# Mutating a nanobody against ParM

The target is chromosome segregation protein ParM from Enterobacterales.

Target sequence: MYVTQYSAECMLFIWYMIKRMRKMSGNGTKHRMSAVQRTILLSMYLLEKKLKEPIAISDLRRIINTNRASLEEPLLERGNFAVSCKTLNERGYLTKYRDKRTLKVAYRLTEAGKVDGKVLSDIYLKSLEEE

Starting nanobody, numbered sequentially: DVQLVESGGGLVQPGGSLRLSCAASGFTFSNYFMGWFRQAPGKEREFIGSIAPKSGDTFYAVSEKGRFTISRDNSKNTLYLQMNSLRPEDTAVYYCAAGDRRLGFSGMYWGQGTLVTVSS

Folding the sequences together gives this model.
């Protein structure tokens, strides 16, 4: 499956992003966001540059949790992760899709999501220079 | 042209140590996440670990913590993998990978690999 392939390659750099999201501010975004919500939004911003389709929430959670496990951080629980995605959708950052074949819920960034995803990306990239 | 060239592979006895190198050219090394992967015959490519472009922060697969050490020398454009306490199951082709911190998957490059064989 697509996401299984990308899971290995995501380990190259997404771990560092996850590590930094806990310390980052969301200054300049439309809404104040939790660390989990910032992680979701930035992860999708980076992944969407390569992905052609919406990403299933189960796949995104698995990518994030693989990295969190290696960082010895608590795993994100399925229900709480789904609520975080729903909150981002209600705030206009994500568009919800249902995959007709698998019936899985998936998301893409809206234009507002891309705008605030870029804000988070710029903060993240600046943090790389400061370390 | 981007090039990643692994070296240092070979035959080593169980319990031994080996240091792999990856020489990089064709890009600004200090802007790239670097990492090591391996692929044993008949298996999928497996992540070993990664090192951040400037801070030098490292990240290891849970299974590899403690035996393997990743380092980089930005002045020599070289990535290293120190492997200790080698076991027969570490036998694989080892690959260097580079990821542009700004481009994600779109900025990834791979080396051609170096074979490590752990056997009596």
């Amino acid at each position: 499956m697509y996401v299984t392939q990308y899971s290995a390659e995501c380990m190259l750099f997404i771990w560092y992003m996850i590590k930094r999201m806990r310390k980052m501010s969301g200054n300049g975004t439309k809404h104040r966001m939790s660390a989990v919500q910032r992680t979701i939004l930035l992860s999708m911003y980076l992944l969407e540059k390569k992905l052609k389709e919406p990403i299933a929430i189960s796949d995104l959670r698995r990518i994030i949790n693989t990295n969190r496990a290696s960082l010895e951080e608590p795993l994100l629980e399925r229900g709480n992760f789904a609520v975080s995605c729903k909150t981002l959708n209600e705030r206009g950052y994500l568009t919800k899709y249902r995959d007709k074949r698998t019936l899985k819920v998936a998301y893409r960034l809206t234009e507002a999501g891309k705008v605030d995803g870029k804000v988070l990306s710029d903060i993240y990239l600046k943090s790389l220079e400061e370390e | 042209d981007v090039q990643l060239v692994e070296s240092g592979g070979g035959l080593v006895q169980p319990g031994g140590s080996l240091r792999l190198s990856c020489a990089a050219s064709g890009f600004t090394f200090s802007n790239y996440f670097m990492g090591w992967f391996r692929q044993a015959p008949g298996k999928e490519r497996e992540f070993i670990g990664s090192i951040a472009p400037k801070s030098g922060d490292t990240f290891y697969a849970v299974s590899e913590k403690g035996r393997f050490t990743i380092s980089r020398d930005n002045s020599k454009n070289t990535l290293y993998l120190q492997m200790n306490s080698l076991r027969p199951e570490d036998t694989a082709v080892y690959y260097c990978a580079a990821g542009d911190r700004r481009l994600g998957f779109s900025g990834m490059y791979w080396g051609q690999g170096t074979l490590v064989t752990v056997s009596s």

All structures and binding effects here are computed, and would need experiments to confirm them.

## Candidate 1: p.Asp57Trp

Swap in p.Asp57Trp and the nanobody ends up a far weaker predicted binder. In CDR2, Asp57 lies against target Trp15 and Tyr16 and forms a salt bridge with Lys19. The mutant yields no reliable complex, so lost charge and added bulk are only possible explanations. The starting sequence remains the working design.

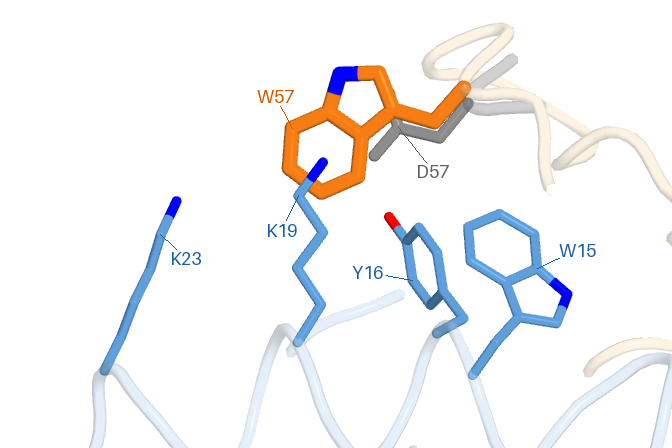
The p.Asp57Trp site, with the old side chain gray, the new one orange, and target Trp15, Tyr16, Lys19 and Lys23 blue. Each close-up shows one of several predicted models, with close polar atoms joined by dashes; only those that persist from model to model count as bonds in the text.

## Candidate 2: p.Arg102Phe

In this model, p.Arg102Phe appears to leave the nanobody much worse at binding. Arg102 in CDR3 only grazes target Leu125, and the mutant cannot be placed with confidence. That faint contact does not explain so large a loss. Arginine stays.

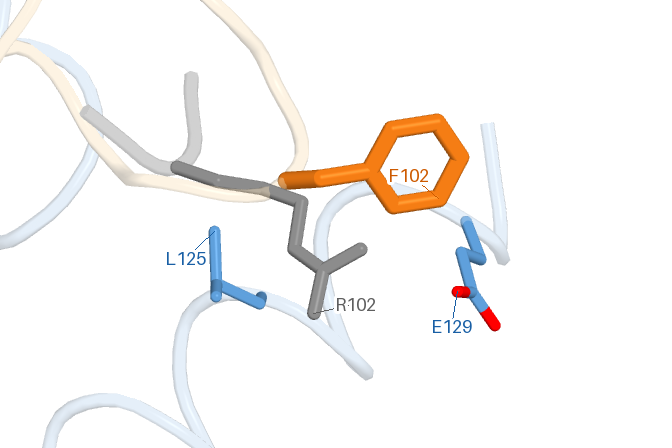
The p.Arg102Phe site with target Leu125 and Glu129.

## Candidate 3: p.Arg101Pro

The mutation p.Arg101Pro is likely an improvement. Arg101 in CDR3 touches target Leu128 and pairs with Glu129. Proline gives up that salt bridge but rests against both Leu125 and Leu128, while binder Phe33 also reaches target Leu128. A compact nonpolar ring may suit these leucines better than a long, charged chain. Pro101 joins the working design.

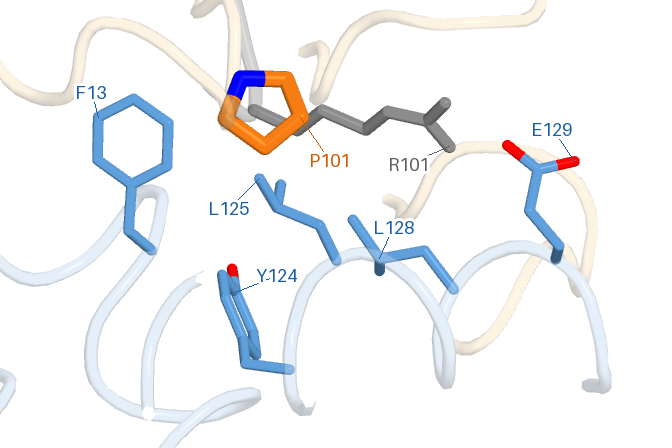
The p.Arg101Pro site with target Leu125, Leu128 and Glu129.

## Candidate 4: p.Met108Ser

In the prediction, p.Met108Ser appears highly detrimental to binding. Met108 in CDR3 covers target Glu9, Leu12 and Phe13, whereas serine only brushes the first two. Binder Phe37 and Phe47 also lose contact with target Glu9 and Ala8, respectively. Serine is probably too short and polar for this patch, despite some new contacts elsewhere, and methionine is retained.

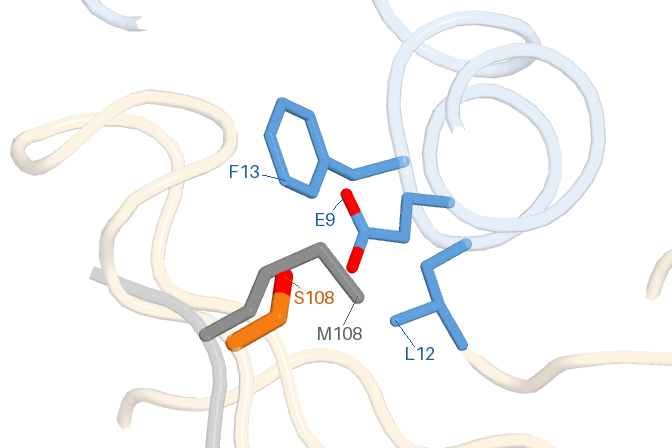
The p.Met108Ser site with target Glu9, Leu12 and Phe13.

## Candidate 5: p.Phe105Met

As computed, p.Phe105Met renders the binder about as sticky toward the target as before. Phe105 in CDR3 meets target Glu9, Cys10, Phe13, Leu46, Leu47 and Lys50. Methionine covers much the same surface, adds Tyr6 and makes a backbone-to-backbone hydrogen bond with Leu46. One hydrophobic group seems to stand in for another, and the working design is unchanged.

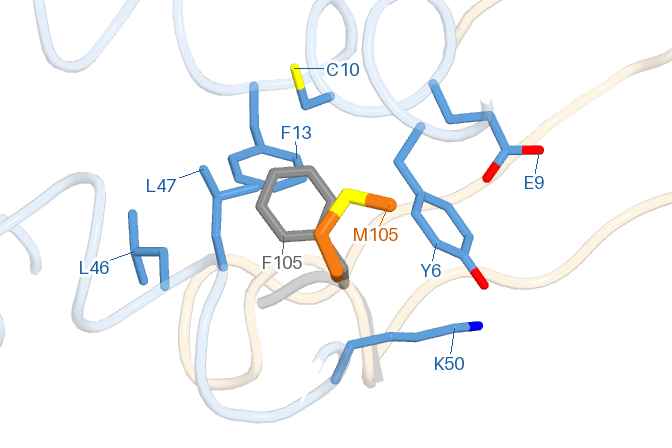
The p.Phe105Met site with target Tyr6, Phe13, Leu46 and Lys50.

## Candidate 6: p.Ser50Trp

What is modeled here is p.Ser50Trp, and it appears to impair binding severely. Ser50 in CDR2 nestles against target Leu12 and Trp15, hydrogen bonding to the Leu12 backbone and to Trp15. No dependable complex emerges with tryptophan, which plausibly cannot fit where the small hydroxyl does. Serine stays.

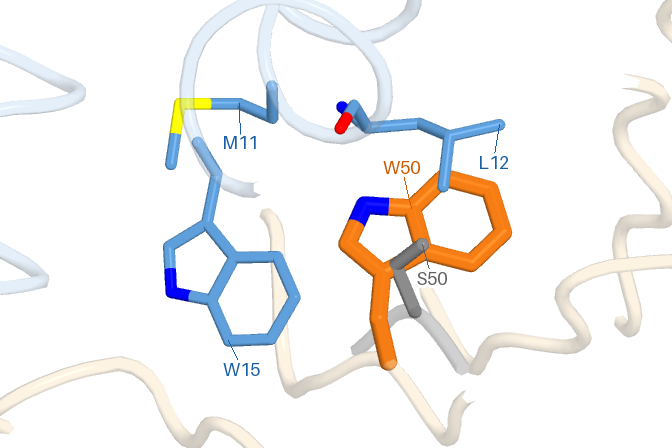
The p.Ser50Trp site with target Met11, Leu12 and Trp15.

## Candidate 7: p.Gly99Ala

Swap in p.Gly99Ala and the nanobody is predicted to bind much like the working design. Gly99 in CDR3 hardly reaches target Leu12 and Phe13. Alanine contacts Leu12, as does binder Phe47 now, but binder Phe33 and Met108 lose their hold on it. Packing seems merely redistributed, and glycine is kept.

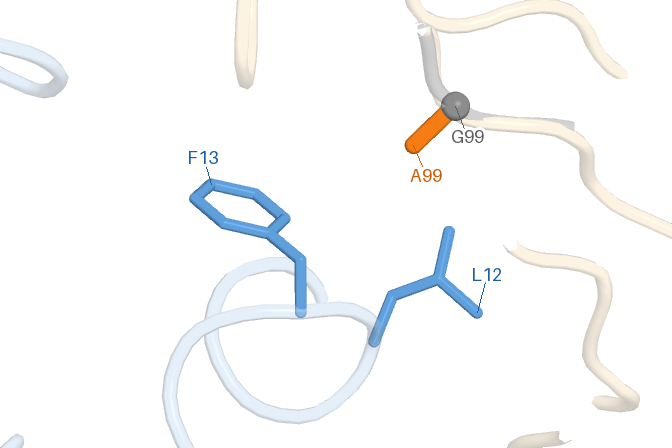
The p.Gly99Ala site with target Leu12 and Phe13.

## Candidate 8: p.Gly99Arg

In this model, p.Gly99Arg appears to leave the nanobody worse at binding. Arginine presses on target Phe13, which glycine only skims, but binder Phe33, Pro101 and Met108 lose contact with target Leu12, Leu125 and Phe13, respectively. A large, charged residue may disturb its neighbors in this nonpolar area. The mutation is dropped.

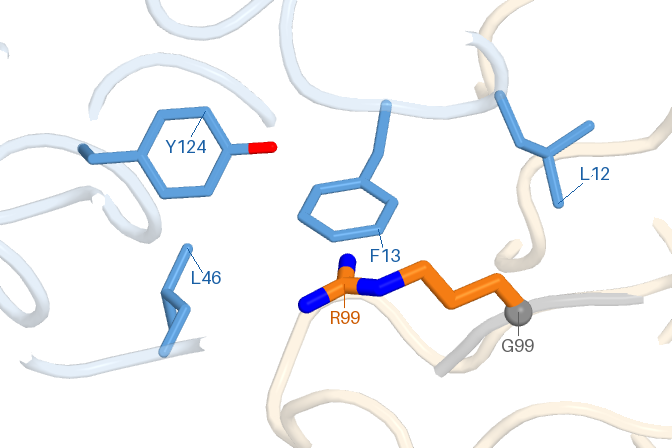
The p.Gly99Arg site with target Leu12, Phe13, Leu46 and Tyr124.

## Candidate 9: p.Phe105Ser

The mutation p.Phe105Ser is likely a setback. Serine makes a backbone hydrogen bond with target Glu9 and still touches Lys50, but loses the ring's packing against Cys10, Phe13, Leu46 and Leu47. The polar contact presumably cannot repay that lost hydrophobic surface, and the mutation is not carried forward.

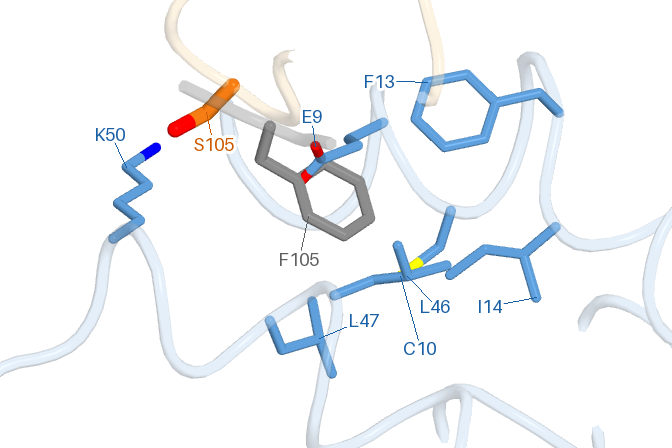
The p.Phe105Ser site with target Glu9, Cys10, Phe13 and Lys50.

## Candidate 10: p.Phe105Val

In the prediction, p.Phe105Val appears beneficial to binding. Valine keeps target Glu9 and Cys10 and adds Tyr6, while giving up Phe13, Leu46, Leu47 and Lys50. The contacts alone do not explain the gain. Taken with methionine and serine, it suggests a preference for a compact side chain that is still hydrophobic. Val105 enters the working design.

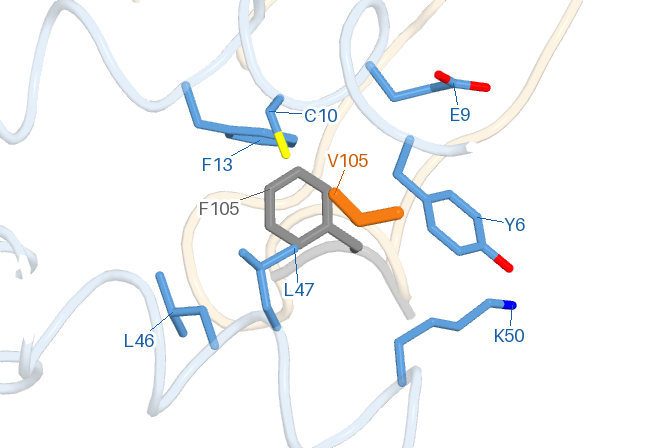
The p.Phe105Val site with target Tyr6, Glu9, Cys10 and Phe13.

## Candidate 11: p.Met108Ser alongside Val105

As computed, p.Met108Ser renders this binder far less sticky toward the target. Serine holds on to target Glu9 but loses methionine's contacts with Leu12 and Phe13. A large loss in both backgrounds supports a need for nonpolar reach here, and Met108 stays.

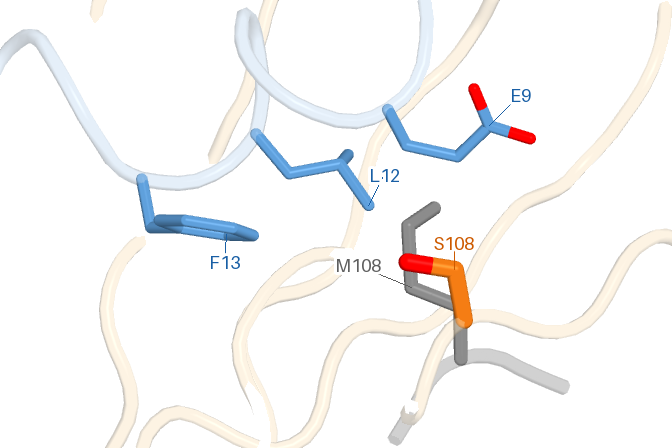
The p.Met108Ser site in the Val105 design, with target Glu9, Leu12 and Phe13.

## Candidate 12: p.Gly104Met

What is modeled in this case is p.Gly104Met, and it appears to enhance binding. Gly104 in CDR3 scarcely meets target Phe13, whereas methionine extends among Cys10, Phe13, Ile14, Met17, Leu46 and Leu47. Its flexible chain probably fills a hydrophobic pocket between helices, partly covered earlier by binder Phe105. Binder Pro101 also gains a backbone hydrogen bond to target Tyr124. The working design takes Met104.

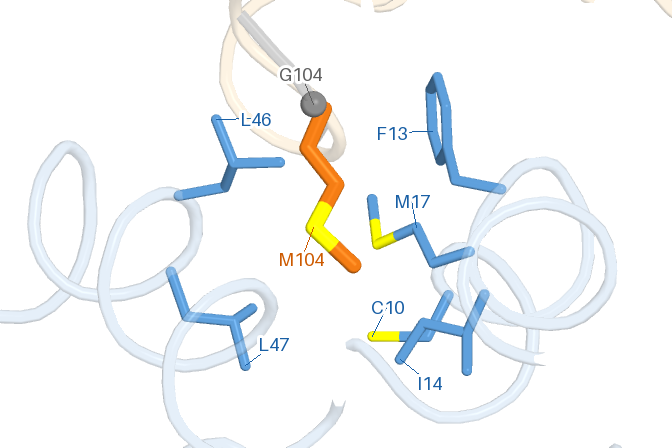
The p.Gly104Met site with target Cys10, Phe13, Ile14, Met17, Leu46 and Leu47.

## Candidate 13: p.Met104Glu

Swap in p.Met104Glu and the nanobody ends up a much weaker predicted binder. Methionine's pocket contacts vanish, and glutamate finds no lasting partner on the target. The two are similar in length, so the likely problem is the cost of burying a charge among nonpolar residues. Methionine is retained.

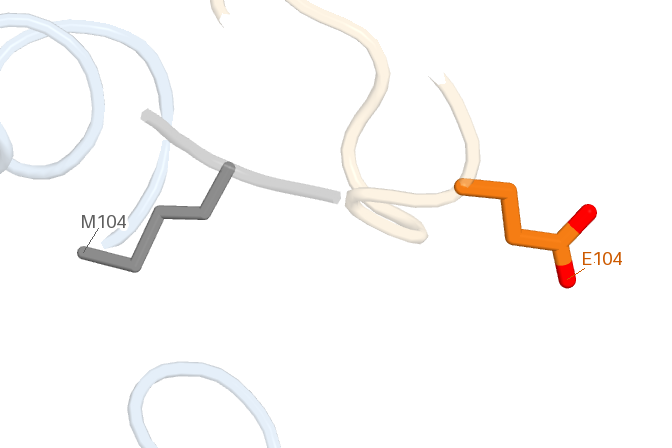
The p.Met104Glu site, with the old binder overlaid on the new pose and no target residue near enough to draw.

## Candidate 14: p.Ser50Tyr

In this model, p.Ser50Tyr appears to leave the nanobody far worse at binding. No trustworthy bound arrangement emerges. Tyrosine has a hydroxyl, but its ring probably prevents it from copying serine's hydrogen bonds to target Leu12 and Trp15. As with tryptophan, size is the suspected obstacle, and Ser50 stays.

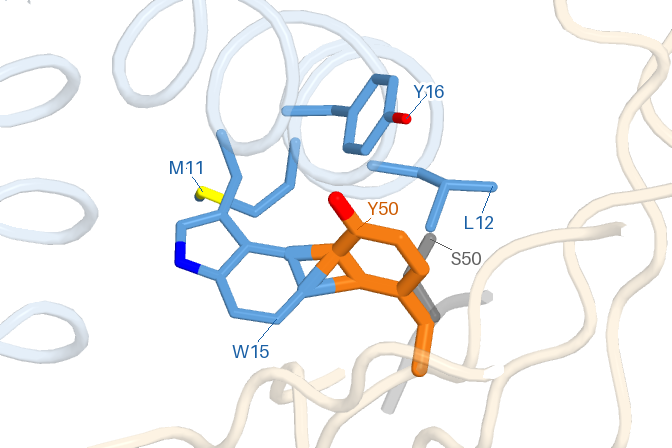
The p.Ser50Tyr site with target Met11, Leu12, Trp15 and Tyr16.

## Candidate 15: p.Ser55Gly

The mutation p.Ser55Gly is likely a wash. In the working design, Ser55 of CDR2 makes only glancing contact with target Glu130. Glycine and neighboring binder Lys54 both gain backbone hydrogen bonds to target Glu131, but bonds to a presumably mobile chain end may be worth little. Serine is kept.

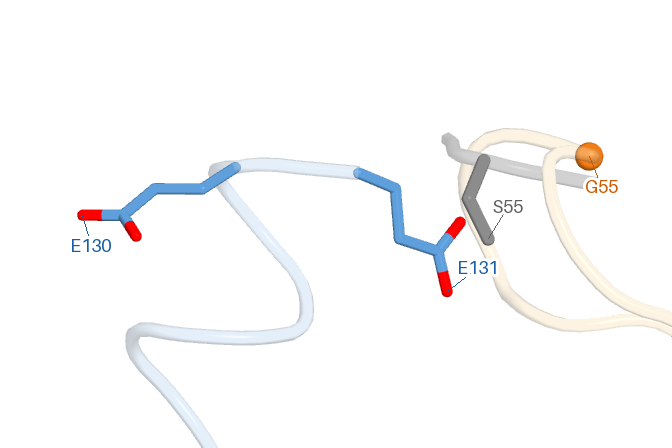
The p.Ser55Gly site with target Glu130 and Glu131.

## Candidate 16: p.Pro101Ala

In the prediction, p.Pro101Ala appears detrimental to binding. Proline sits against target Tyr124, Leu125 and Leu128, with a backbone hydrogen bond to Tyr124. Alanine loses the bond and only grazes those residues, while binder Pro53 loses target Leu128. A methyl group seems too small to replace the ring, and proline stays.

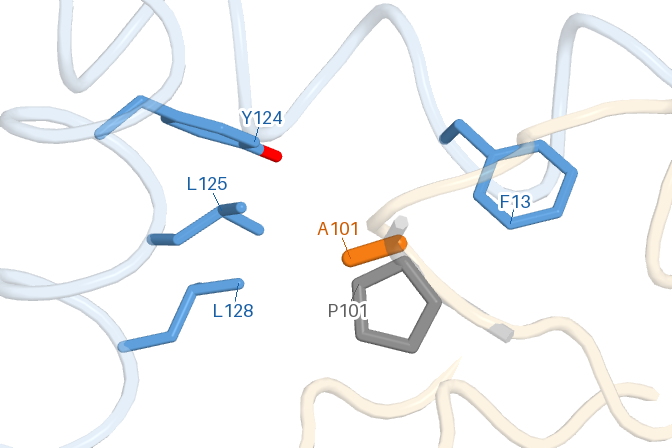
The p.Pro101Ala site with target Phe13, Tyr124, Leu125 and Leu128.

## Candidate 17: p.Pro101Ile

As computed, p.Pro101Ile renders the binder much less sticky toward the target. Isoleucine contacts target Phe13, Leu125 and Leu128 but loses proline's packing and hydrogen bond with Tyr124. Binder Phe33 and Pro53 both lose target Leu128. Hydrophobicity alone seems insufficient, which points to proline's shape or backbone restraint. The mutation is dropped.

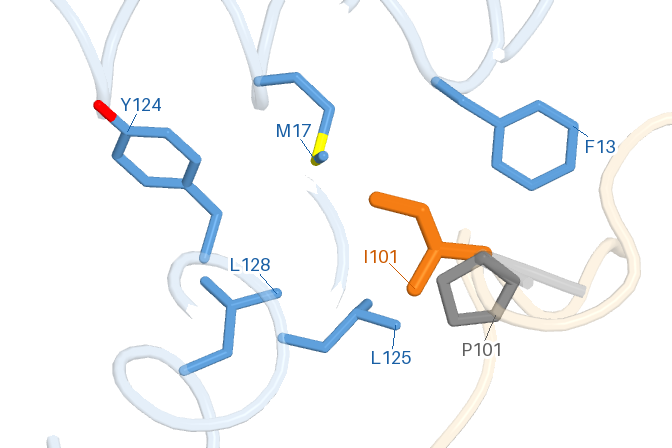
The p.Pro101Ile site with target Phe13, Met17, Tyr124, Leu125 and Leu128.

## The final design: p.Arg101Pro, p.Gly104Met and p.Phe105Val

The best design carries these three CDR3 mutations and is predicted to bind far better than the start, with a confidently modeled interface.

Final sequence: DVQLVESGGGLVQPGGSLRLSCAASGFTFSNYFMGWFRQAPGKEREFIGSIAPKSGDTFYAVSEKGRFTISRDNSKNTLYLQMNSLRPEDTAVYYCAAGDPRLMVSGMYWGQGTLVTVSS

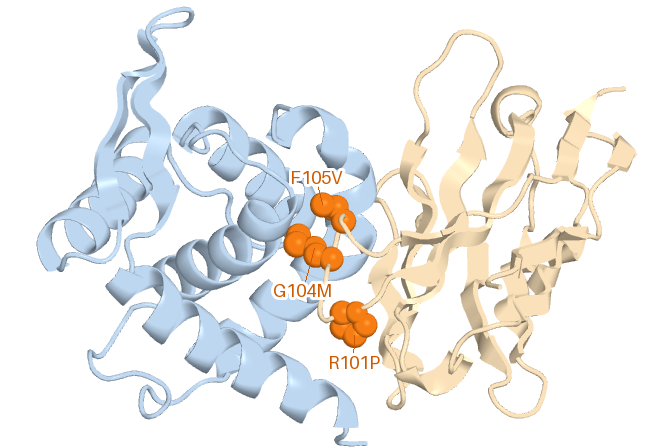
The whole final complex, with the target pale blue, the binder pale orange and the mutated side chains as orange spheres.

## What ParM wants from a binder

The predictions favor well-fitted hydrophobic side chains in CDR3. Binder Met104 occupies the pocket around target Phe13, Ile14 and Leu47, while compact Val105 sits by target Tyr6 and Cys10. Binder Pro101 suits the target's Tyr124, Leu125 and Leu128, and binder Met108 supplies the reach to target Glu9 and Phe13.

The target helix around Leu12 and Trp15 is held by binder Phe33, Phe47 and Phe59, with Ser50 providing a small hydrogen-bonding group. Binder Lys54 and Lys65 pair with target Glu129 and Glu72. These phenylalanines and lysines are never mutated, so their importance is inferred from contacts alone.

On the binder, the predictions favor keeping Asp57 and Arg102, although only one replacement is tested for each, and they tolerate alanine at 99 and glycine at 55. They argue against large aromatics at 50, arginine at 99, alanine or isoleucine at 101, glutamate at 104, and serine at 105 or 108.